# Mutating an antibody Fv against a CdiI immunity protein domain

The antibody covered a patch of helices and loops where exposed tyrosines lay among acidic and other polar side chains. This surface belonged to the target, a CdiI immunity protein domain-containing protein from Gammaproteobacteria.

Target: MKTEQICYLLSAYFHQDWSCEAPDPEGIMKLFAEKEQPETVMLLKKEFEEILNRGEELSEDFIYENDGYYCPSGVGLTVLQWFKKLHETL

Starting antibody: VH: QITLKESGPTLVKPTQTLTLTCTFSGFLLSISGVIVSWIRQPPGKALEWLALIRDDGWTKNNPSLKSRLTVTKDTSKNQVVLTMTNMDPVDTATYYCARLSGPMTPLYWGQGTLVTVSS VL: DIQMTQSPSSLSTSVGDRVTITCRASQGIHHRLAWYQQKPGKAPKLLIYEASNLQSGVASRFSGSGSGTDFTFTISSLQPEDVATYFCQQALRGPLTFGQGTKLEIK

Structure prediction before any mutation:
Amino acid sequence: MKTEQICYLLSAYFHQDWSCEAPDPEGIMKLFAEKEQPETVMLLKKEFEEILNRGEELSEDFIYENDGYYCPSGVGLTVLQWFKKLHETL
Amino acid sequence: QITLKESGPTLVKPTQTLTLTCTFSGFLLSISGVIVSWIRQPPGKALEWLALIRDDGWTKNNPSLKSRLTVTKDTSKNQVVLTMTNMDPVDTATYYCARLSGPMTPLYWGQGTLVTVSS
Amino acid sequence: DIQMTQSPSSLSTSVGDRVTITCRASQGIHHRLAWYQQKPGKAPKLLIYEASNLQSGVASRFSGSGSGTDFTFTISSLQPEDVATYFCQQALRGPLTFGQGTKLEIK
């Protein structure tokens, strides 16, 4: 299972200062779609589809190990539920 | 003005445990989003990333050194502490602490402290 | 781990010359690359972040370009105070990795 674009999204867009760039994760996804090449956006969509289809629960350490700063449990979501919401913005 | 300063022993014998402290000025470790990293540089060689600690206390170690490294913080003293076990002469290096900026980029560095490991 | 290969390892040139240093990543890192200057006995100083953005307070003669795996650092007109070692750093993900450095000297 490839996660290269998910890891890129987490480290580059959900970094420690992400909330200075957009008010919520949906805003971050808009910035990603505006700034990135269509091929990169397409690959991210495919990676989300694969990880969501597997359905294996992920701990928040998956986000932190990939240098991301969003905490889904702070808004009552699992990591997969959060990824599903991010995928829906694309 | 943001400054970081490394302190600790400059000479360590093989097998001993090294403890280094990074003391910060110009910002508090307790503020949101602060990430501090330890990075070393053997004489004449490339920098090597060791570990980081986030504002929430989560840590990540370089896998090549994993069980040898512990990073903790003391927010009341505005300090981060690196502990490295089982020191060997190949661990001789200048040790830096740094505050990361933006995505994963060390921006504010301490002056560094040379640690020599020899019998 | 993402390995960073830097060239040349050393360079000797004249004041006023254009200096070019290259850095290659072992895999694609998008634009997630930084360049540092390090003088003897001193901590590294960040010059360029995100491949091409000049850090605040850094002279405009320094620049960077590239994306993916191939990156270039340029000093447009070498000054005496630019004698230092320069190295790149990938900022895509941990473990953070660094180029071995280019020692820059004046003839």

Every structure here was predicted, and every binding outcome was computed from those structures rather than measured. Each mutant was made from and compared with the template, the best design so far. Antibody residues are labelled heavy or light and numbered sequentially along each chain; all other residues are the target's.

## Heavy lysine 60 to histidine, heavy proline 103 to isoleucine, light histidine 30 to methionine

Together, these mutations were expected to weaken binding greatly. In the template, heavy Lys60 formed a salt bridge with Asp67 and hydrogen-bonded to the Glu65 backbone, heavy Pro103 rested against His15, and light His30 against Tyr8. The mutant could not be placed reliably, and no single mutation could be blamed.

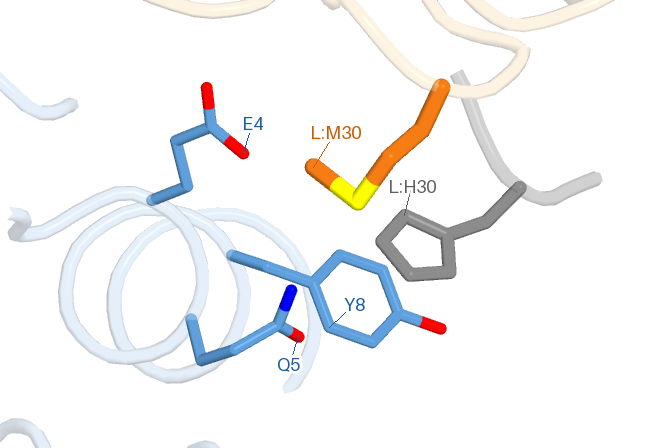
Light histidine 30 to methionine near Glu4, Gln5 and Tyr8, with the old side chain gray, the new orange and target residues blue. Here and below, any dashes link polar atoms that lie close in one sampled model; the text goes by what most predictions agree on, which may be fewer bonds.

## Heavy aspartate 55 to tryptophan

With this tryptophan, the antibody was predicted to bind far more loosely. Heavy Asp55, in CDR-H2, had only grazed Tyr69. No dependable binding arrangement emerged, perhaps because the bulky ring lacked room.

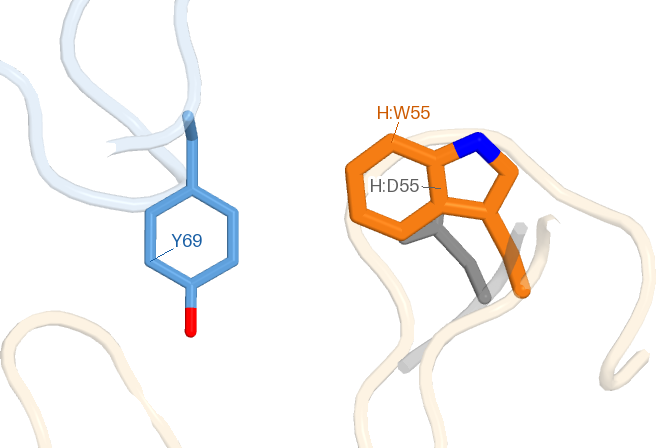
Heavy aspartate 55 to tryptophan beside Tyr69.

## Heavy proline 103 to histidine

The computed outcome of this mutation was an improvement. Heavy Pro103, in CDR-H3, had leaned on His15, whereas the histidine held no lasting contact. The gain may have been indirect: hydrogen bonds appeared from the heavy Ser101 backbone to Gln16, light His30 to Gln5, and light Arg32 to the Ser11 backbone. This mutant became the template.

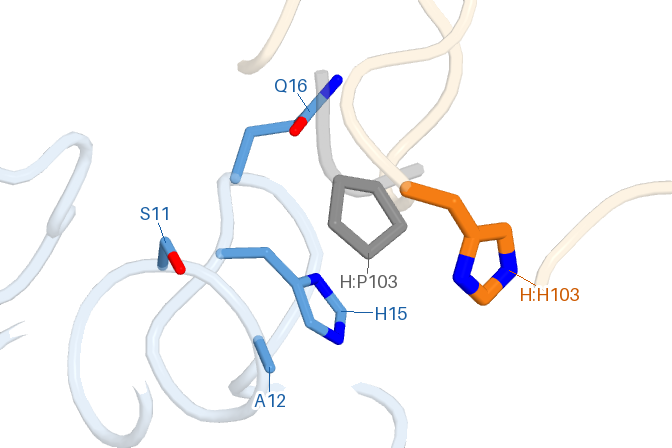
Heavy proline 103 to histidine near Ser11, Ala12, His15 and Gln16.

## Heavy glycine 33 to asparagine

Within CDR-H1, this change left predicted affinity about the same. Glycine had brushed Gln16, and asparagine hydrogen-bonded to that residue's backbone. However, heavy Ser101 lost its own bond to Gln16, so the two effects may have cancelled. The template was unchanged.

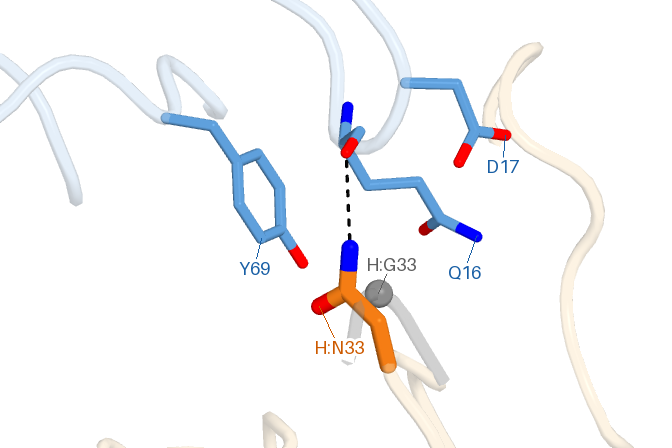
Heavy glycine 33 to asparagine near Gln16, Asp17 and Tyr69.

## Light histidine 30 to threonine

Swapping in threonine gave a much weaker predicted binder. Light His30, in CDR-L1, had hydrogen-bonded to Gln5 and lain against Tyr8. Threonine was probably too short to do both, although the mutant's placement was too uncertain to show this.

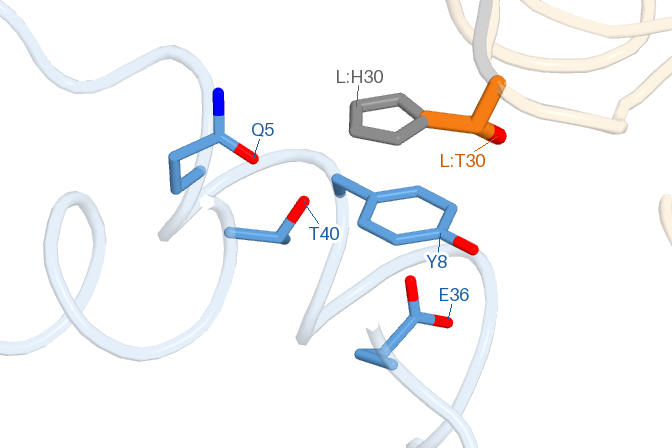
Light histidine 30 to threonine, overlaid on the template's pose, near Gln5, Tyr8, Glu36 and Thr40.

## Light arginine 93 to glutamine

All told, the glutamine mutant was modelled as binding more weakly. Light Arg93, in CDR-L3, had skimmed Asp67, and glutamine skimmed both Asp67 and Cys7. The heavy Ser101 backbone bond to Gln16 disappeared. Removing a positive charge near an acidic residue may also have mattered.

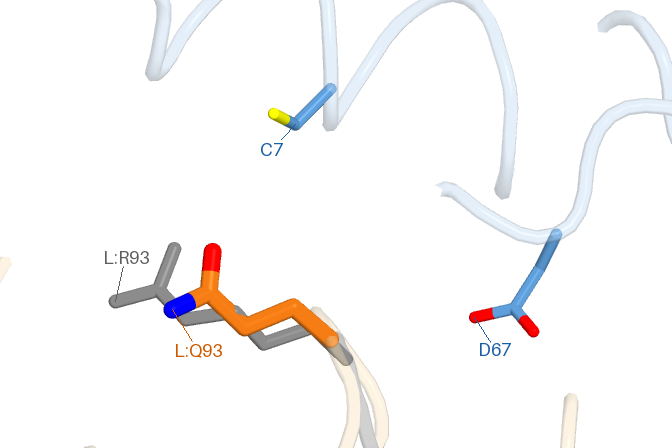
Light arginine 93 to glutamine near Cys7 and Asp67.

## Heavy glycine 102 to tyrosine, light histidine 30 to phenylalanine, light arginine 32 to glutamate

This combination was expected to weaken binding sharply. Heavy Gly102 had sat at the edge of His15, Gln16 and Asp17. Light His30 and light Arg32 had both pressed on Tyr8 while bonding to Gln5 and the Ser11 backbone, respectively. Without a trustworthy complex, crowding, lost hydrogen bonds and charge repulsion all remained possible causes.

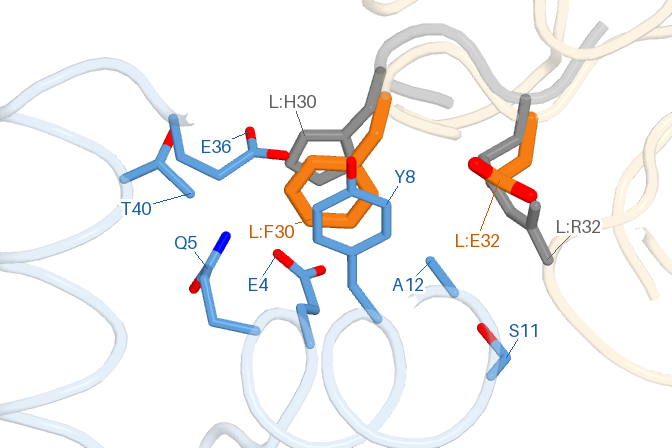
Light histidine 30 to phenylalanine and light arginine 32 to glutamate near Gln5, Tyr8, Ser11 and Glu36.

## Heavy serine 101 to lysine

With lysine here, the antibody was predicted to bind more loosely. The serine's backbone hydrogen bond to Gln16 gave way to a glancing contact. Heavy Arg54 also left Tyr64, and light Arg32 lost its bond to Ser11, suggesting a disturbance that spread beyond CDR-H3.

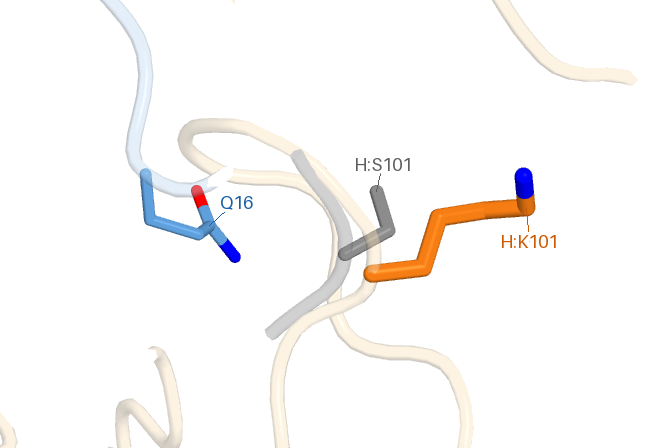
Heavy serine 101 to lysine beside Gln16.

## Heavy glycine 33 to leucine

The computed outcome of the leucine mutation was a loss. Like glycine, leucine scarcely reached Gln16. The heavy Ser101 bond to Gln16 vanished, as it had with asparagine, but leucine's nonpolar side chain could offer no replacement, which may explain the difference.

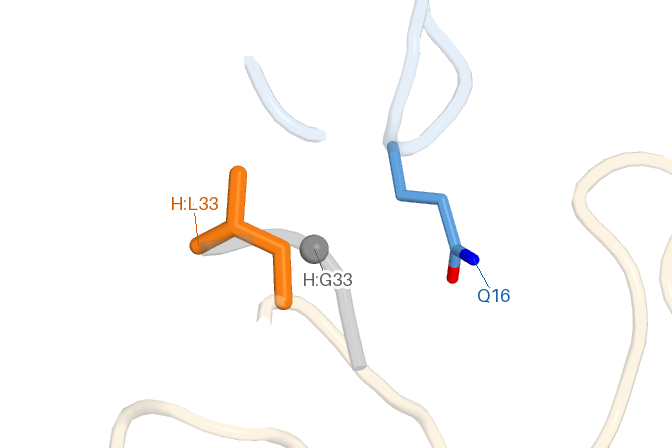
Heavy glycine 33 to leucine beside Gln16.

## Light glycine 94 to threonine

Within CDR-L3, this change increased predicted affinity. Glycine had hardly met Asp67, but threonine nestled against it and hydrogen-bonded through both backbone and side chain. A hydroxyl suits a carboxylate, which probably explained the gain. Heavy Lys60 meanwhile moved its salt bridge from Asp67 to Glu65. This mutant became the template.

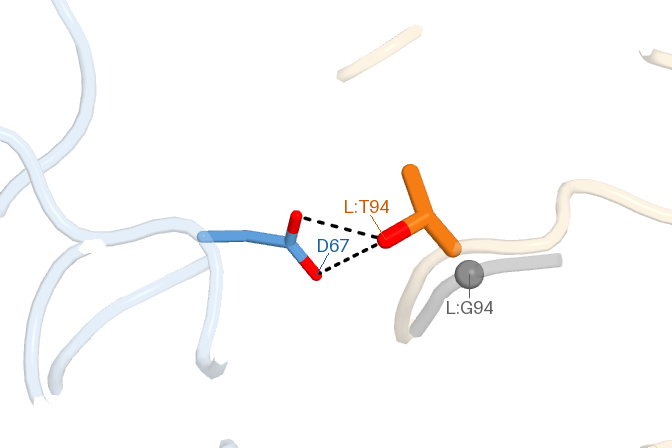
Light glycine 94 to threonine beside Asp67.

## Heavy arginine 54 to tyrosine

Swapping in tyrosine left a far weaker binder in the model. Heavy Arg54, in CDR-H2, had bonded to the Gly68 backbone and lain along Tyr69; tyrosine instead touched and hydrogen-bonded to Asp67. Heavy Asp55 and heavy Lys60 gained polar contacts, but heavy Ile35 left Tyr69, heavy Trp58 left Glu65, and heavy Lys60 lost the Glu65 backbone. The new bonds apparently could not offset the disruption.

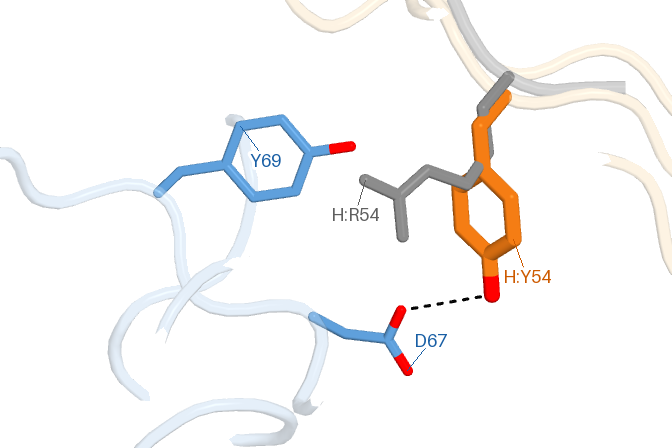
Heavy arginine 54 to tyrosine near Asp67 and Tyr69, with the template overlaid on the mutant's pose.

## Heavy tryptophan 58 to arginine, heavy lysine 60 to histidine, light arginine 32 to tyrosine

These mutations were expected to weaken binding severely. Heavy Trp58 had covered Tyr64 and Glu65, heavy Lys60 had paired with Glu65, and light Arg32 had contacted Tyr8, Ser11 and Ala12. The mutant found no convincing placement, and the individual effects could not be separated.

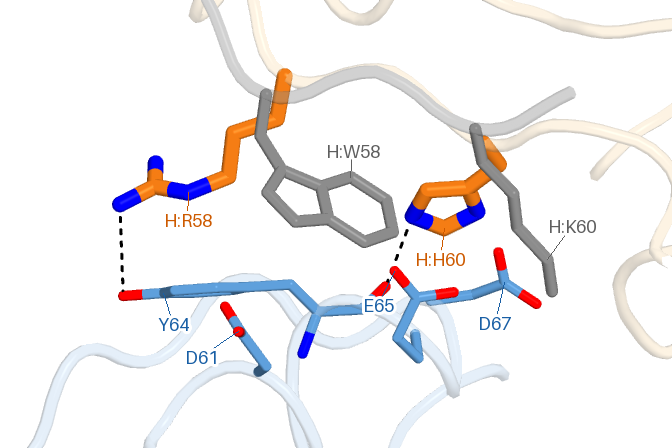
Heavy lysine 60 to histidine and heavy tryptophan 58 to arginine near Asp61, Tyr64, Glu65 and Asp67.

## Heavy glycine 33 to asparagine, heavy histidine 103 to proline, light histidine 30 to tyrosine

With this trio, the antibody was predicted to bind more tightly. Heavy Asn33 settled against Gln16 and Tyr69, and the restored heavy Pro103 against Ala12 and His15, where their predecessors had made little contact. Light Tyr30 kept histidine's contacts with Gln5 and Tyr8 and added a hydrogen bond to Glu4.

Elsewhere, heavy Asp55 bonded to Tyr69, heavy Lys60 regained Asp67, and heavy Gly102 replaced heavy Ser101 in bonding to Gln16, while light Arg32 released Ser11. Credit belonged to the combination, which became the template.

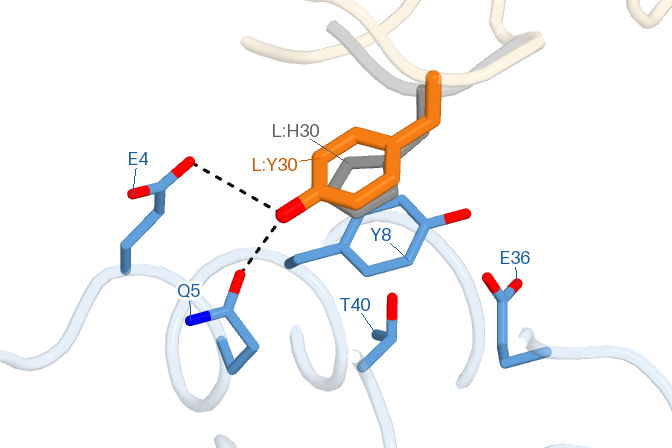
Light histidine 30 to tyrosine near Glu4, Gln5 and Tyr8.

## Heavy serine 101 to histidine

The computed outcome of histidine here was a loss. Both side chains only brushed Gln16 and Asp17, so the contacts did not explain the result.

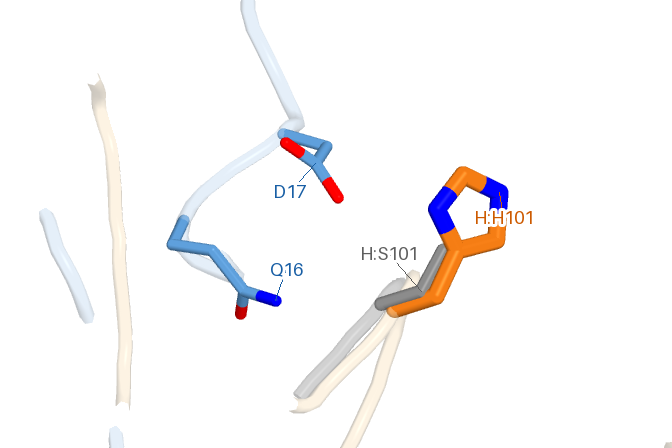
Heavy serine 101 to histidine near Gln16 and Asp17.

## Heavy asparagine 33 to aspartate, heavy valine 34 to tryptophan, heavy proline 103 to asparagine

Within the heavy chain, these changes greatly decreased predicted affinity. Heavy positions 33 and 103 gave up their close packing, while tryptophan, like valine, merely grazed Tyr69. Heavy Gly102 lost its backbone bonds to Gln16 and Asp17, and heavy Lys60 its bridge to Asp67. Repulsion between the new aspartate and target Asp17 may have contributed.

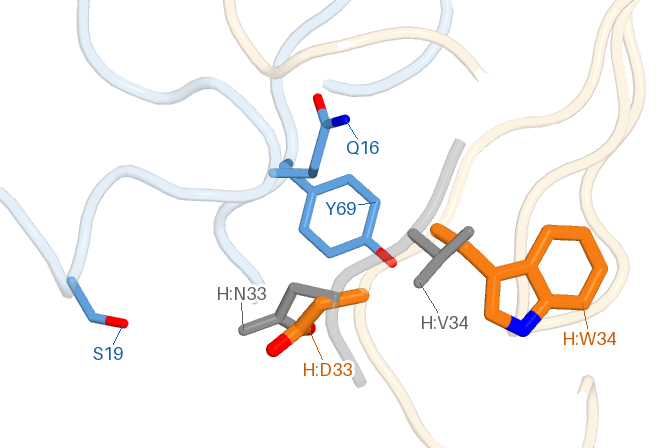
Heavy asparagine 33 to aspartate and heavy valine 34 to tryptophan near Gln16, Ser19 and Tyr69.

## Heavy arginine 54 to phenylalanine

Swapping in phenylalanine produced a much weaker predicted binder. Arginine had lain against Tyr64 and Tyr69 and bonded to the Gly68 backbone; phenylalanine scarcely met Tyr69. Heavy Ile35, heavy Trp58 and heavy Leu100 also lost contacts. Neither aromatic replacement seemed able to mimic arginine's flexible reach to the target backbone.

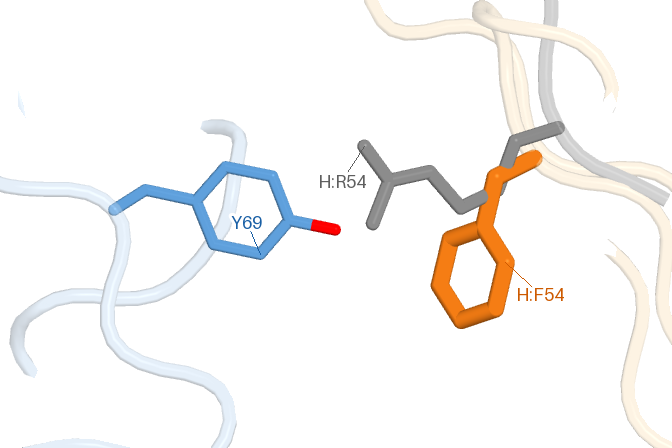
Heavy arginine 54 to phenylalanine beside Tyr69, with the template overlaid on the mutant's pose.

## Heavy isoleucine 35 to proline

All told, the proline mutant was modelled as binding far more weakly. Proline kept isoleucine's packing against Gln16 and Tyr69, yet heavy Asn33 lost its packing with Gln16, heavy Asp55 its bond to Tyr69, and heavy Lys60 its bridge to Asp67. Proline's constrained backbone may have shifted the surrounding loops.

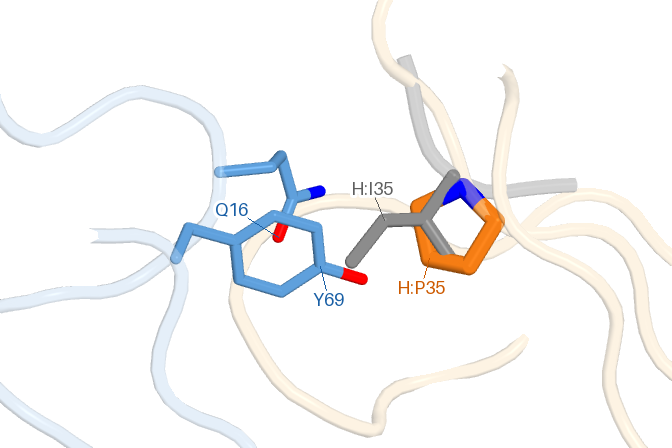
Heavy isoleucine 35 to proline near Gln16 and Tyr69.

## Light arginine 32 to leucine

The leucine mutation was expected to improve binding. Leucine kept arginine's packing against Tyr8 and Ala12 but gave up a hydrogen bond to Tyr8 and a salt bridge with Glu36. Heavy Asn33 and heavy Arg54 gained hydrogen bonds to Tyr69, while heavy Asn33 eased off Gln16 and light Leu92 off Tyr8. Compact nonpolar packing may have suited this spot better than charge. The mutation was kept.

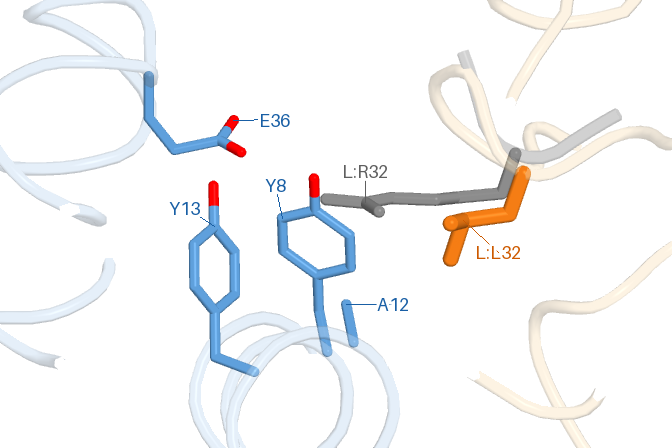
Light arginine 32 to leucine near Tyr8, Ala12, Tyr13 and Glu36.

## What the target wanted from a binder

That last mutant was the best overall, with predicted binding far better than the start. It carried heavy glycine 33 to asparagine, light histidine 30 to tyrosine, light arginine 32 to leucine and light glycine 94 to threonine.

Final antibody: VH: QITLKESGPTLVKPTQTLTLTCTFSGFLLSISNVIVSWIRQPPGKALEWLALIRDDGWTKNNPSLKSRLTVTKDTSKNQVVLTMTNMDPVDTATYYCARLSGPMTPLYWGQGTLVTVSS VL: DIQMTQSPSSLSTSVGDRVTITCRASQGIYHLLAWYQQKPGKAPKLLIYEASNLQSGVASRFSGSGSGTDFTFTISSLQPEDVATYFCQQALRTPLTFGQGTKLEIK

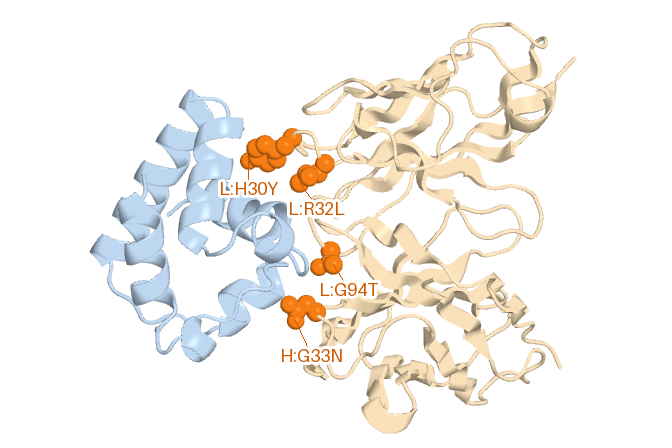
The final complex, with the target pale blue, the antibody pale orange and side chains differing from the start as orange spheres.

Around target Tyr64 to Tyr69, the predictions favored long basic side chains at heavy 54 and 60, tryptophan at heavy 58, and nonpolar packing from heavy Ile35 and heavy Met104. Short polar residues supplied hydrogen bonds: heavy Asn33 and heavy Asp55 to Tyr69, and light Thr94 to Asp67.

Along the Tyr8 helix, they favored a ring able to hydrogen-bond at light 30 and leucine at light 32. Near Gln16, CDR-H3 bonded through its backbone and fared best with small serine at heavy 101, while either proline or histidine served at heavy 103.

The predictions disfavored aromatics at heavy 54, tryptophan at heavy 55, proline at heavy 35, leucine at heavy 33, larger residues at heavy 101, threonine at light 30 and glutamine at light 93.